# Interface swaps in a minibinder against thioredoxin

The target is thioredoxin.

Target sequence: MFDAHPVDADGASFEKHISRNDIPVLVDVWAPWCGPCRMMAPAFAEAAGVLEPEVRLIKLNSENEPQISSKLGIRGIPTMLLYKDGREVGRVSGAMSARQIVDWARAQLASA

Starting binder sequence: QPDDYDYEELWRKHEKELAEMFAKNGITVEDGGNYSAFKSDLSFSEMEKIAKKVYKELVEKEEN

Modelled complex:
Amino acid sequence: MFDAHPVDADGASFEKHISRNDIPVLVDVWAPWCGPCRMMAPAFAEAAGVLEPEVRLIKLNSENEPQISSKLGIRGIPTMLLYKDGREVGRVSGAMSARQIVDWARAQLASA
Amino acid sequence: QPDDYDYEELWRKHEKELAEMFAKNGITVEDGGNYSAFKSDLSFSEMEKIAKKVYKELVEKEEN
Repeated sequence: MFDAHPVDADGASFEKHISRNDIPVLVDVWAPWCGPCRMMAPAFAEAAGVLEPEVRLIKLNSENEPQISSKLGIRGIPTMLLYKDGREVGRVSGAMSARQIVDWARAQLASA
Repeated sequence: QPDDYDYEELWRKHEKELAEMFAKNGITVEDGGNYSAFKSDLSFSEMEKIAKKVYKELVEKEEN
């Protein structure tokens, strides 16, 4: 049984999440100072309730993990990245509703 | 003052002013068609420094 709330990743766990999951992983890259990111957080949690266990939802705090965020080429927040089989298959920037998050993730997976 | 602001409340109350202040510092806010994001060519470390400066200036202006 999957827990229907997103997991906070850090430097040690991020690579494990994207490489060790048998299901796709959706990453929300955010920062505490980012108002739109904070307003999206409930929507991301709601999306987890719809998408899990089909997709694992995790959060990456860019203030705590600026090196990972920079290596990913993130130039805006919030940004979501979708991974499948350890590979990035899509990304999108901007706060979204839960429905938009779910629709976007499913569309990316259908095109992968 | 500590750098532990209520960022969600400040954003909600001062969205337009914050967007203008961030833009002057090279961090644009796109808010159209129901999408909002901070965007910049700066590193995350540089963006964090600017964010702290912007929120500090906003809070200080309101108190003075």

Every structure described here, and every gain, loss or neutral effect, is computed rather than measured.

## Round 1: Phe38→Tyr and Phe44→Lys

The predicted grip of the Phe38→Tyr, Phe44→Lys variant on the target loosens. Binder Tyr38 keeps the contacts of phenylalanine, but Lys44 only grazes target Ile74 and Ile77, against which Phe44 packs. A charged side chain probably suits this hydrophobic patch poorly. The starting design remains the parent sequence, which is replaced only when a variant improves on it.

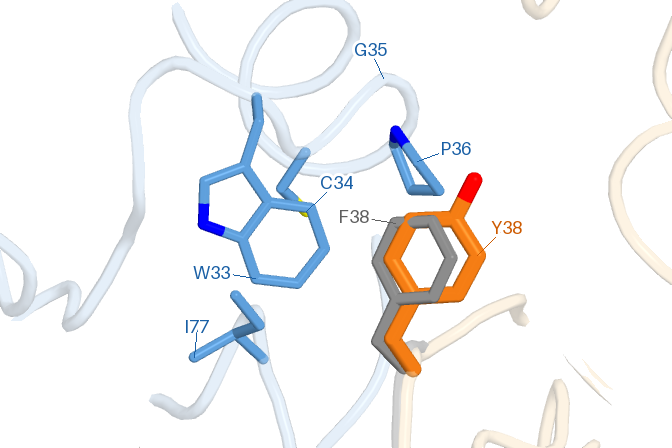
Phe38→Tyr beside target Trp33, Pro36 and Ile77, with the old side chain gray, the new one orange and target residues blue. Throughout, dashed lines are the polar contacts of just the one model drawn; the description keeps to bonds found in a majority of the models.

## Round 2: Trp11→Tyr, Phe38→Val and Ala51→Glu

In the Trp11→Tyr, Phe38→Val, Ala51→Glu variant, predicted recognition of the target is poorer than in the parent sequence. No reliable bound structure emerges. Binder Phe38 and Ala51 both lie against target Trp33 in the parent, so shrinking one and charging the other may spoil the packing around that ring.

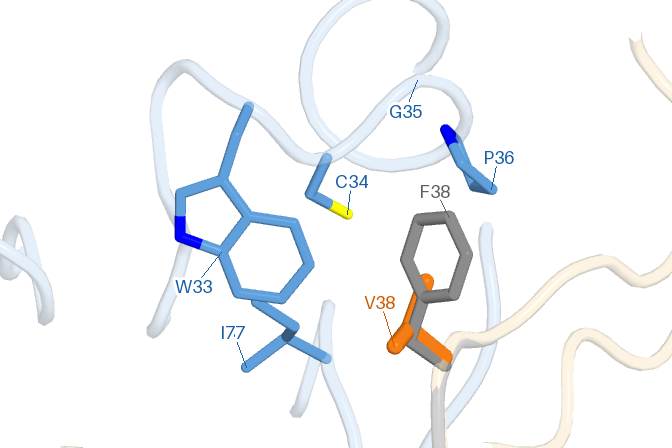
Phe38→Val with target Trp33, Cys34, Pro36 and Ile77.

## Round 3: Trp11→Phe and Ser36→Val

Together, Trp11→Phe and Ser36→Val strengthen predicted binding, and both are carried forward. In the binder's first helix, Phe11 still meets target Gly35 and Pro36 and adds Met39. On the binder's strand, Val36 preserves serine's contact with target Pro36 and its backbone hydrogen bond to Ala95. The gain may reflect phenylalanine's added packing, valine's preference for strands, or both.

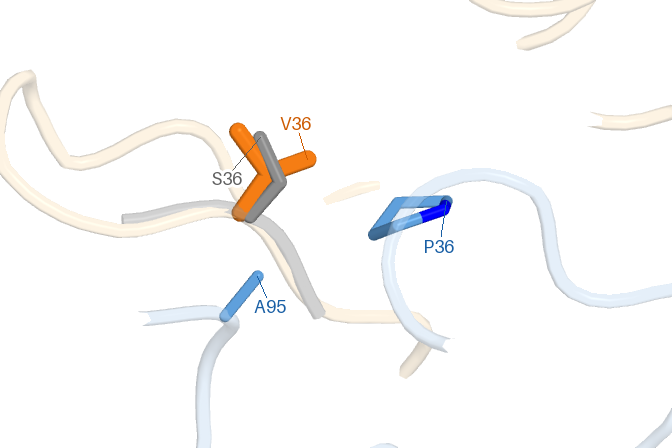
Ser36→Val with target Pro36 and Ala95.

## Round 4: Arg12→Trp, Val36→Glu and Lys39→Glu

With the parent sequence as the baseline, Arg12→Trp, Val36→Glu and Lys39→Glu lower computed affinity. Binder Trp12 rests more fully on target Met39, and Glu39 keeps the contact with target Gly76. Glu36, however, loses the backbone bond to target Ala95, which may outweigh the extra packing.

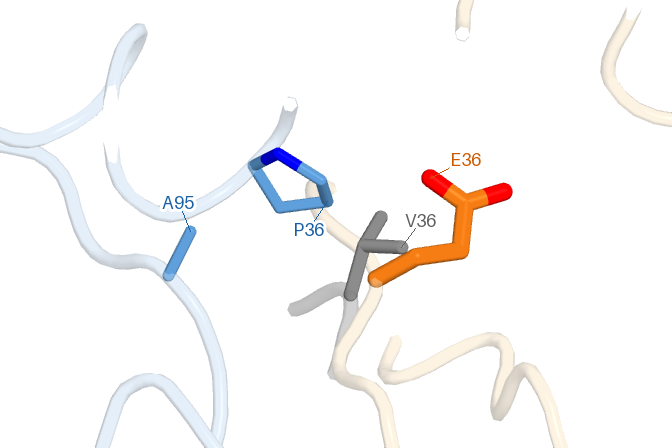
Val36→Glu with target Pro36 and Ala95.

## Round 5: Tyr7→Ile and Tyr55→Thr

Tyr7→Ile and Tyr55→Thr are predicted to leave the design a much weaker binder. The variant cannot be placed reliably on the target. In the parent, both tyrosines lie against target Trp33, and Tyr55 also hydrogen-bonds to its backbone. The shorter replacements probably cannot reach far enough to do either job.

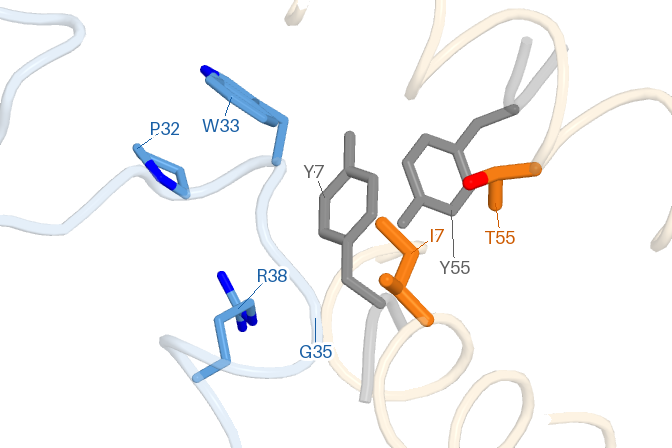
Tyr7→Ile and Tyr55→Thr with target Pro32, Trp33 and Arg38.

## Round 6: Ser40→Thr and Lys52→Thr

The Ser40→Thr, Lys52→Thr variant shows essentially unchanged predicted binding and is not retained. Binder residue 40 bonds to target Arg75 backbone to backbone, which threonine does just as serine does. Losing the faint contact of binder Lys52 with target Glu63 appears to cost little.

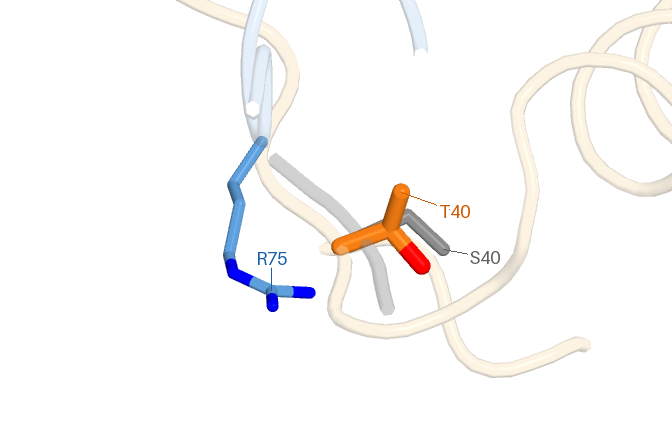
Ser40→Thr with target Arg75.

## Round 7: Phe11→Ala and Phe38→His

The modelled grip of the Phe11→Ala, Phe38→His variant loosens. Alanine gives up the packing against target Gly35, Pro36 and Met39, and the binder shifts. His38 keeps its predecessor's contacts, and binder Lys52 gains a salt bridge to target Glu63. The missing ring at position 11 is a plausible cause, although histidine's polarity may contribute.

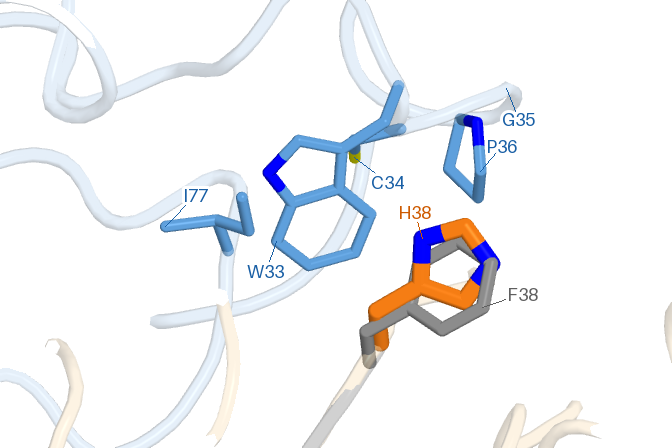
Phe38→His with target Trp33, Cys34, Pro36 and Ile77.

## Round 8: Phe11→Ile and Met47→Trp

In the Phe11→Ile, Met47→Trp variant, computed recognition is far poorer than in the parent sequence. Without a dependable structure, any explanation is tentative. Isoleucine may cover target Gly35 and Pro36 less well than a flat ring, while tryptophan may crowd target Trp33, which binder Met47 already touches.

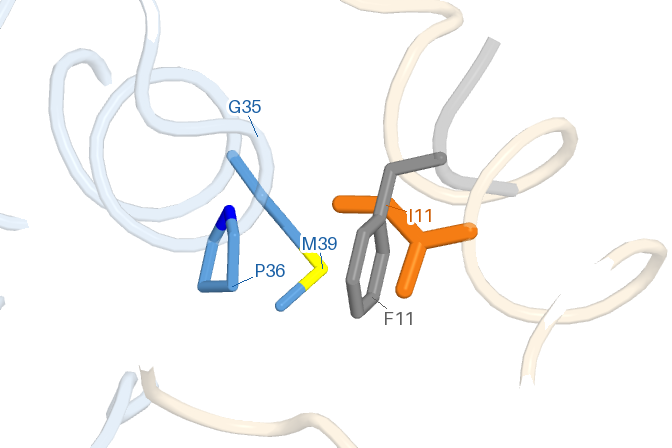
Phe11→Ile with target Gly35, Pro36 and Met39.

## Round 9: Ala37→Ser and Ala51→Thr

Ala37→Ser and Ala51→Thr greatly weaken predicted binding. Both positions largely keep their own contacts, but binder Tyr7 leaves target Pro32, and binder Phe22 and Tyr55 lose, respectively, their packing and hydrogen bond with target Trp33. A branched residue at position 51 may disturb the close fit around that tryptophan, though its effect cannot be separated from the serine's.

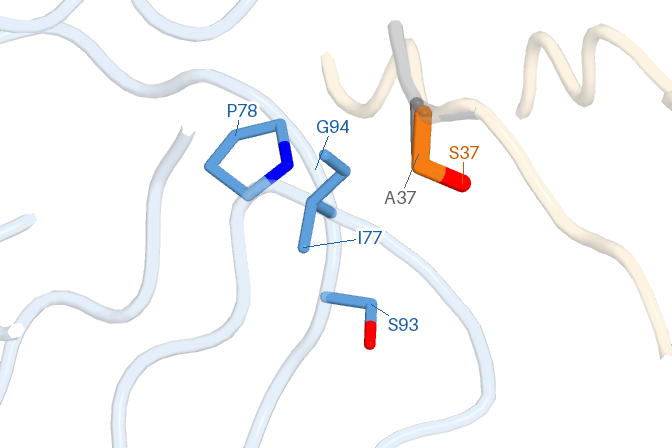
Ala37→Ser with target Ile77, Pro78, Ser93 and Gly94.

## Round 10: Val36→Leu and Tyr55→Leu

Relative to the parent sequence, Val36→Leu and Tyr55→Leu sharply lower expected affinity. Leu36 preserves valine's contacts. Leu55 still touches target Trp33 but has no hydroxyl to bond to its backbone, and binder Phe22 loses contact with the same residue. A new hydrogen bond from binder Glu48 to that tryptophan apparently fails to compensate.

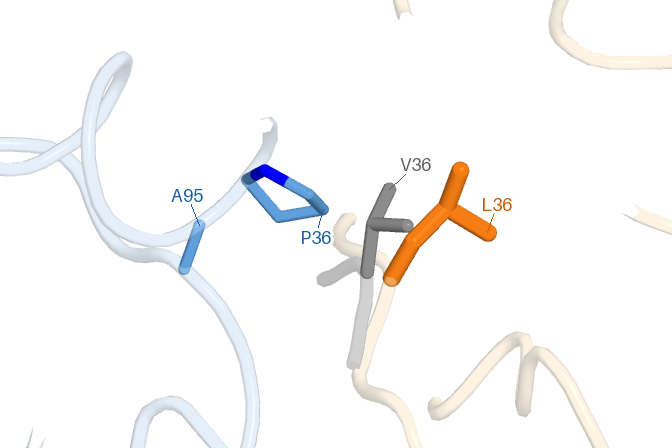
Val36→Leu with target Pro36 and Ala95.

## Round 11: Glu8→Asp, Val36→Phe and Phe44→Ser

Glu8→Asp, Val36→Phe and Phe44→Ser leave the design a far weaker binder in the prediction. Each swap removes packing: Asp8 no longer reaches target Met39, Phe36 keeps its backbone bond but leaves target Pro36, and Ser44 loses target Ile74 and Ile77. The combined loss of nonpolar contact probably explains the decline.

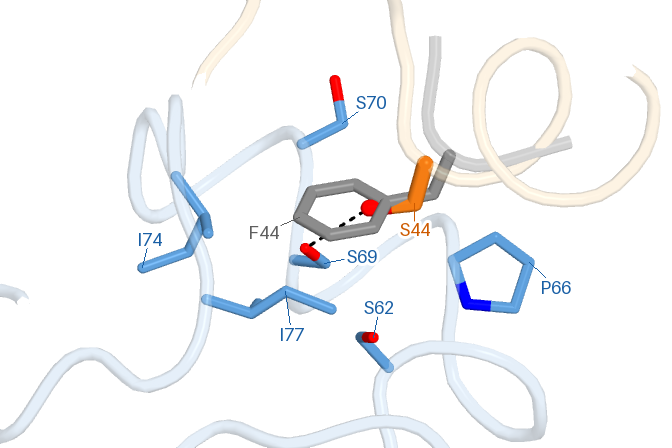
Phe44→Ser with target Ser62, Ser69, Ile74 and Ile77.

## Round 12: Tyr7→Lys and Glu48→Gln

The Tyr7→Lys, Glu48→Gln variant shows much poorer predicted binding. Its position on the target is uncertain. Glutamine should relieve the repulsion between binder Glu48 and target Glu63, so suspicion falls on the loss of Tyr7, which in the parent lies across target Pro32, Trp33 and Arg38.

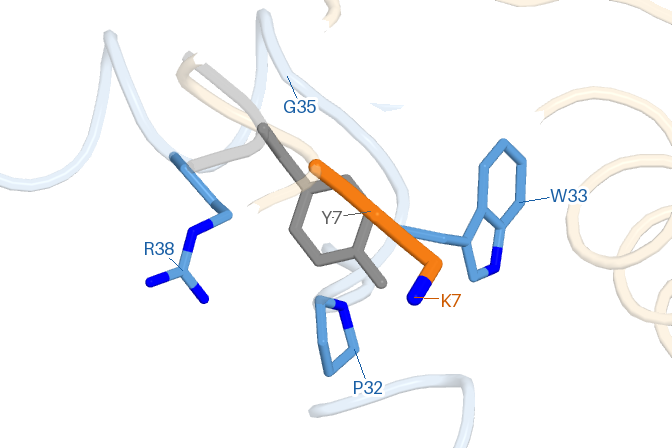
Tyr7→Lys with target Pro32, Trp33 and Arg38.

## Round 13: Tyr35→Val, Val36→Thr and Lys39→Leu

The grip of the Tyr35→Val, Val36→Thr, Lys39→Leu variant is expected to loosen. Val35 still meets target Gly94, Thr36 keeps the packing and backbone bond of valine, and Leu39 touches target Gly76 more lightly than lysine does. These small differences do not clearly explain the result.

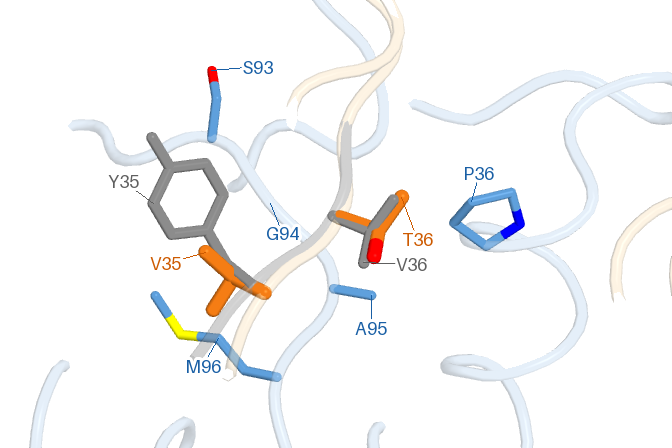
Val36→Thr and Tyr35→Val with target Pro36, Gly94 and Ala95.

## Round 14: Tyr7→Arg and Phe38→Tyr

In the Tyr7→Arg, Phe38→Tyr variant, modelled recognition falls far below that of the parent sequence. As with isoleucine and lysine at binder position 7, no trustworthy complex results. The recurrence suggests that Tyr7 is an anchor on target Pro32 and Trp33, although it is never swapped alone.

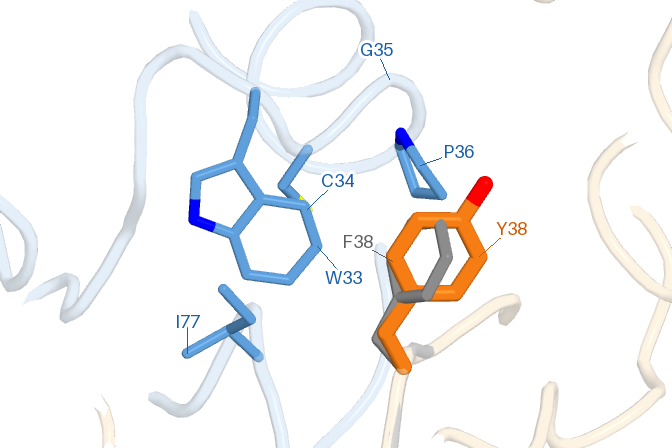
Phe38→Tyr with target Trp33, Cys34, Pro36 and Ile77.

## Round 15: Leu42→Gln, Ser43→Pro and Phe44→Ile

Leu42→Gln, Ser43→Pro and Phe44→Ile strengthen computed binding, and all three enter the parent sequence. Ile44 maintains the packing against target Ile74 and Ile77 that lysine and serine give up. Gln42 and Pro43 now brush target Ile74 and Arg75, while binder Asp41 trades its salt bridge to that arginine for a backbone hydrogen bond. Proline may also steady the loop entering the second helix, but no single swap can be credited.

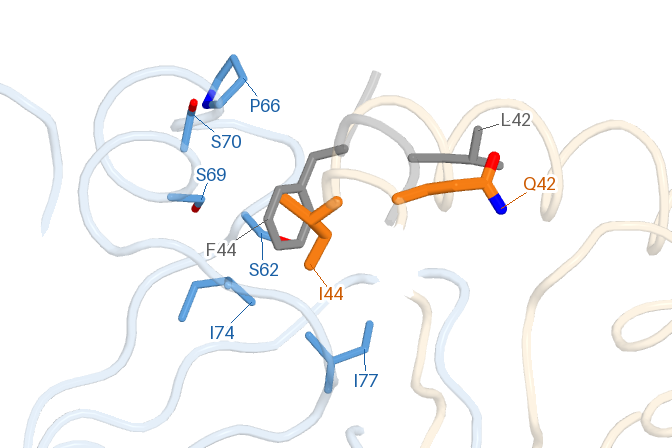
Phe44→Ile and Leu42→Gln with target Ser69, Ile74 and Ile77.

## Round 16: Glu8→Leu and Phe38→Thr

Against the new parent sequence, Glu8→Leu and Phe38→Thr lower predicted affinity. Leu8 keeps target Met39 and adds Arg38, but Thr38 loses the packing around target Trp33 and the backbone bond to Ile77. The binder shifts, and its Val36 separates from target Pro36 and Ala95. Threonine may be too small and polar to hold the strand in place.

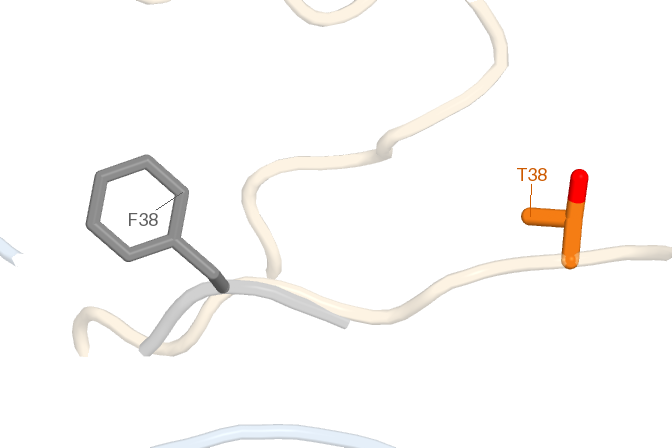
Phe38→Thr, with the old binder overlaid on the new pose and no target residue near enough to draw.

## Round 17: Phe38→Leu, Asp41→Arg and Glu48→Ile

Phe38→Leu, Asp41→Arg and Glu48→Ile are expected to make the design a weaker binder. Leu38 retains target Trp33, Cys34 and the backbone bond to Ile77 but loses packing against Pro36 and Ile77. Binder Ile48 gains target Trp33, while binder Glu8 loses target Met39. Arg41 keeps its backbone bond to target Arg75 but brings a like charge, a possible further penalty.

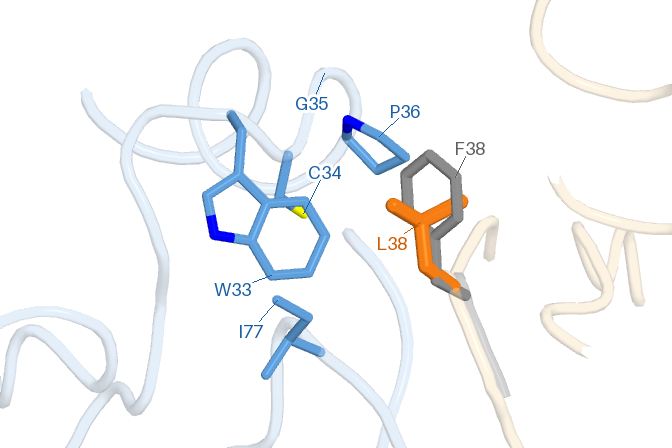
Phe38→Leu with target Trp33, Cys34, Pro36 and Ile77.

## Round 18: Tyr35→Leu and Gln42→Asp

The Tyr35→Leu, Gln42→Asp variant shows far poorer modelled binding. The binder slips, so that Leu35 leaves target Gly94 and takes up the role of Phe38, contacting target Trp33 and Cys34 and bonding to Ile77. Binder Val36 loses target Pro36 and Ala95, and Asp42 only skims target Ser70. This changed register probably accounts for the decline.

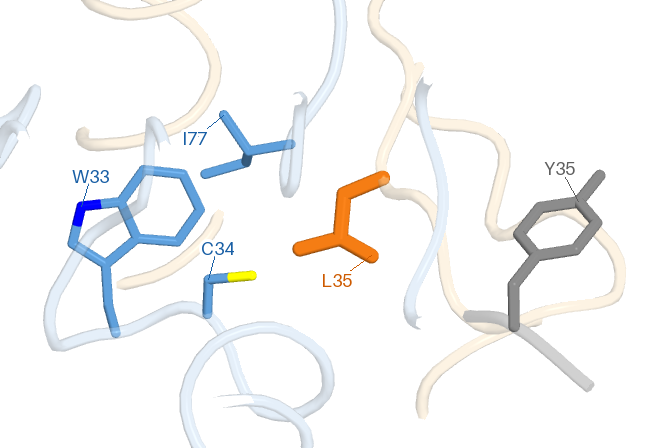
Tyr35→Leu with target Trp33, Cys34 and Ile77, the old binder overlaid on the new pose.

## Round 19: Phe38→Leu and Glu62→Ile

The predicted grip of the Phe38→Leu, Glu62→Ile variant tightens, and both swaps are kept. Here Leu38 holds target Pro36 as well as Trp33, Cys34 and the backbone bond to Ile77, and binder Arg12 settles against target Met39. Binder position 62 makes no lasting target contact before or after, so any contribution is presumably indirect. The contrast with round 17 shows that the outcome with leucine depends on the accompanying swaps.

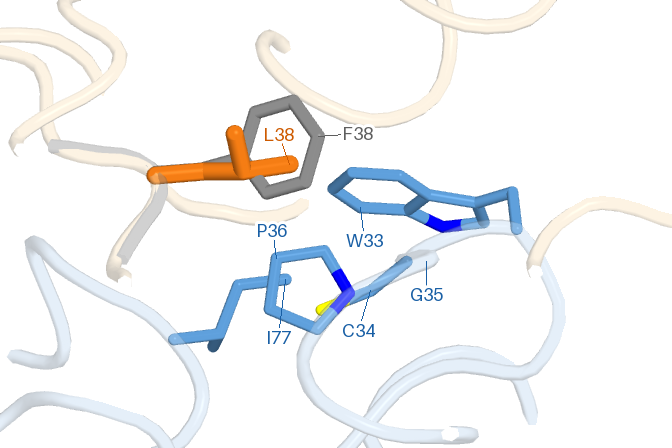
Phe38→Leu with target Trp33, Cys34, Pro36 and Ile77.

## The accumulated swaps

The round 19 variant is the best design overall, with predicted binding far better than that of the start. It carries Trp11→Phe, Ser36→Val, Phe38→Leu, Leu42→Gln, Ser43→Pro, Phe44→Ile and Glu62→Ile.

Final binder sequence: QPDDYDYEELFRKHEKELAEMFAKNGITVEDGGNYVALKSDQPISEMEKIAKKVYKELVEKIEN

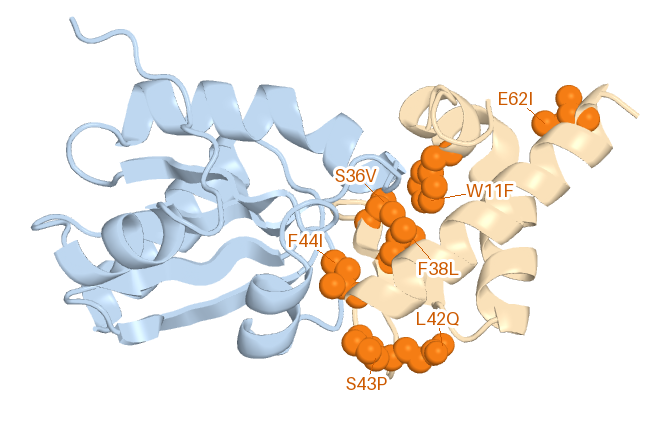
The final complex, with the target pale blue, the binder pale orange and side chains that differ from the start as orange spheres.

## What thioredoxin wants from a binder

Because every round combines swaps, preferences at single positions are inferences. The predictions favor enclosing target Trp33, with binder Tyr7, Met47 and a small Ala51 packed around it and Tyr55 bonded to its backbone. They also favor a strand and loop that pair binder positions 36, 38 and 40 with the backbones of target Ala95, Ile77 and Arg75. Valine fares best at position 36, and position 38 suits a sizeable nonpolar residue, leucine or phenylalanine.

Two further hydrophobic contacts are favored: phenylalanine at binder position 11, over target Gly35, Pro36 and Met39, and isoleucine or phenylalanine at position 44, against target Ile74 and Ile77.

On the binder, the predictions argue against replacing Tyr7, Tyr35 or Tyr55, enlarging Ala51, removing the ring at position 11, or placing small or polar side chains at positions 38 and 44. Contacts gained elsewhere do not rescue predicted binding in any variant that loses the strand's backbone pairing.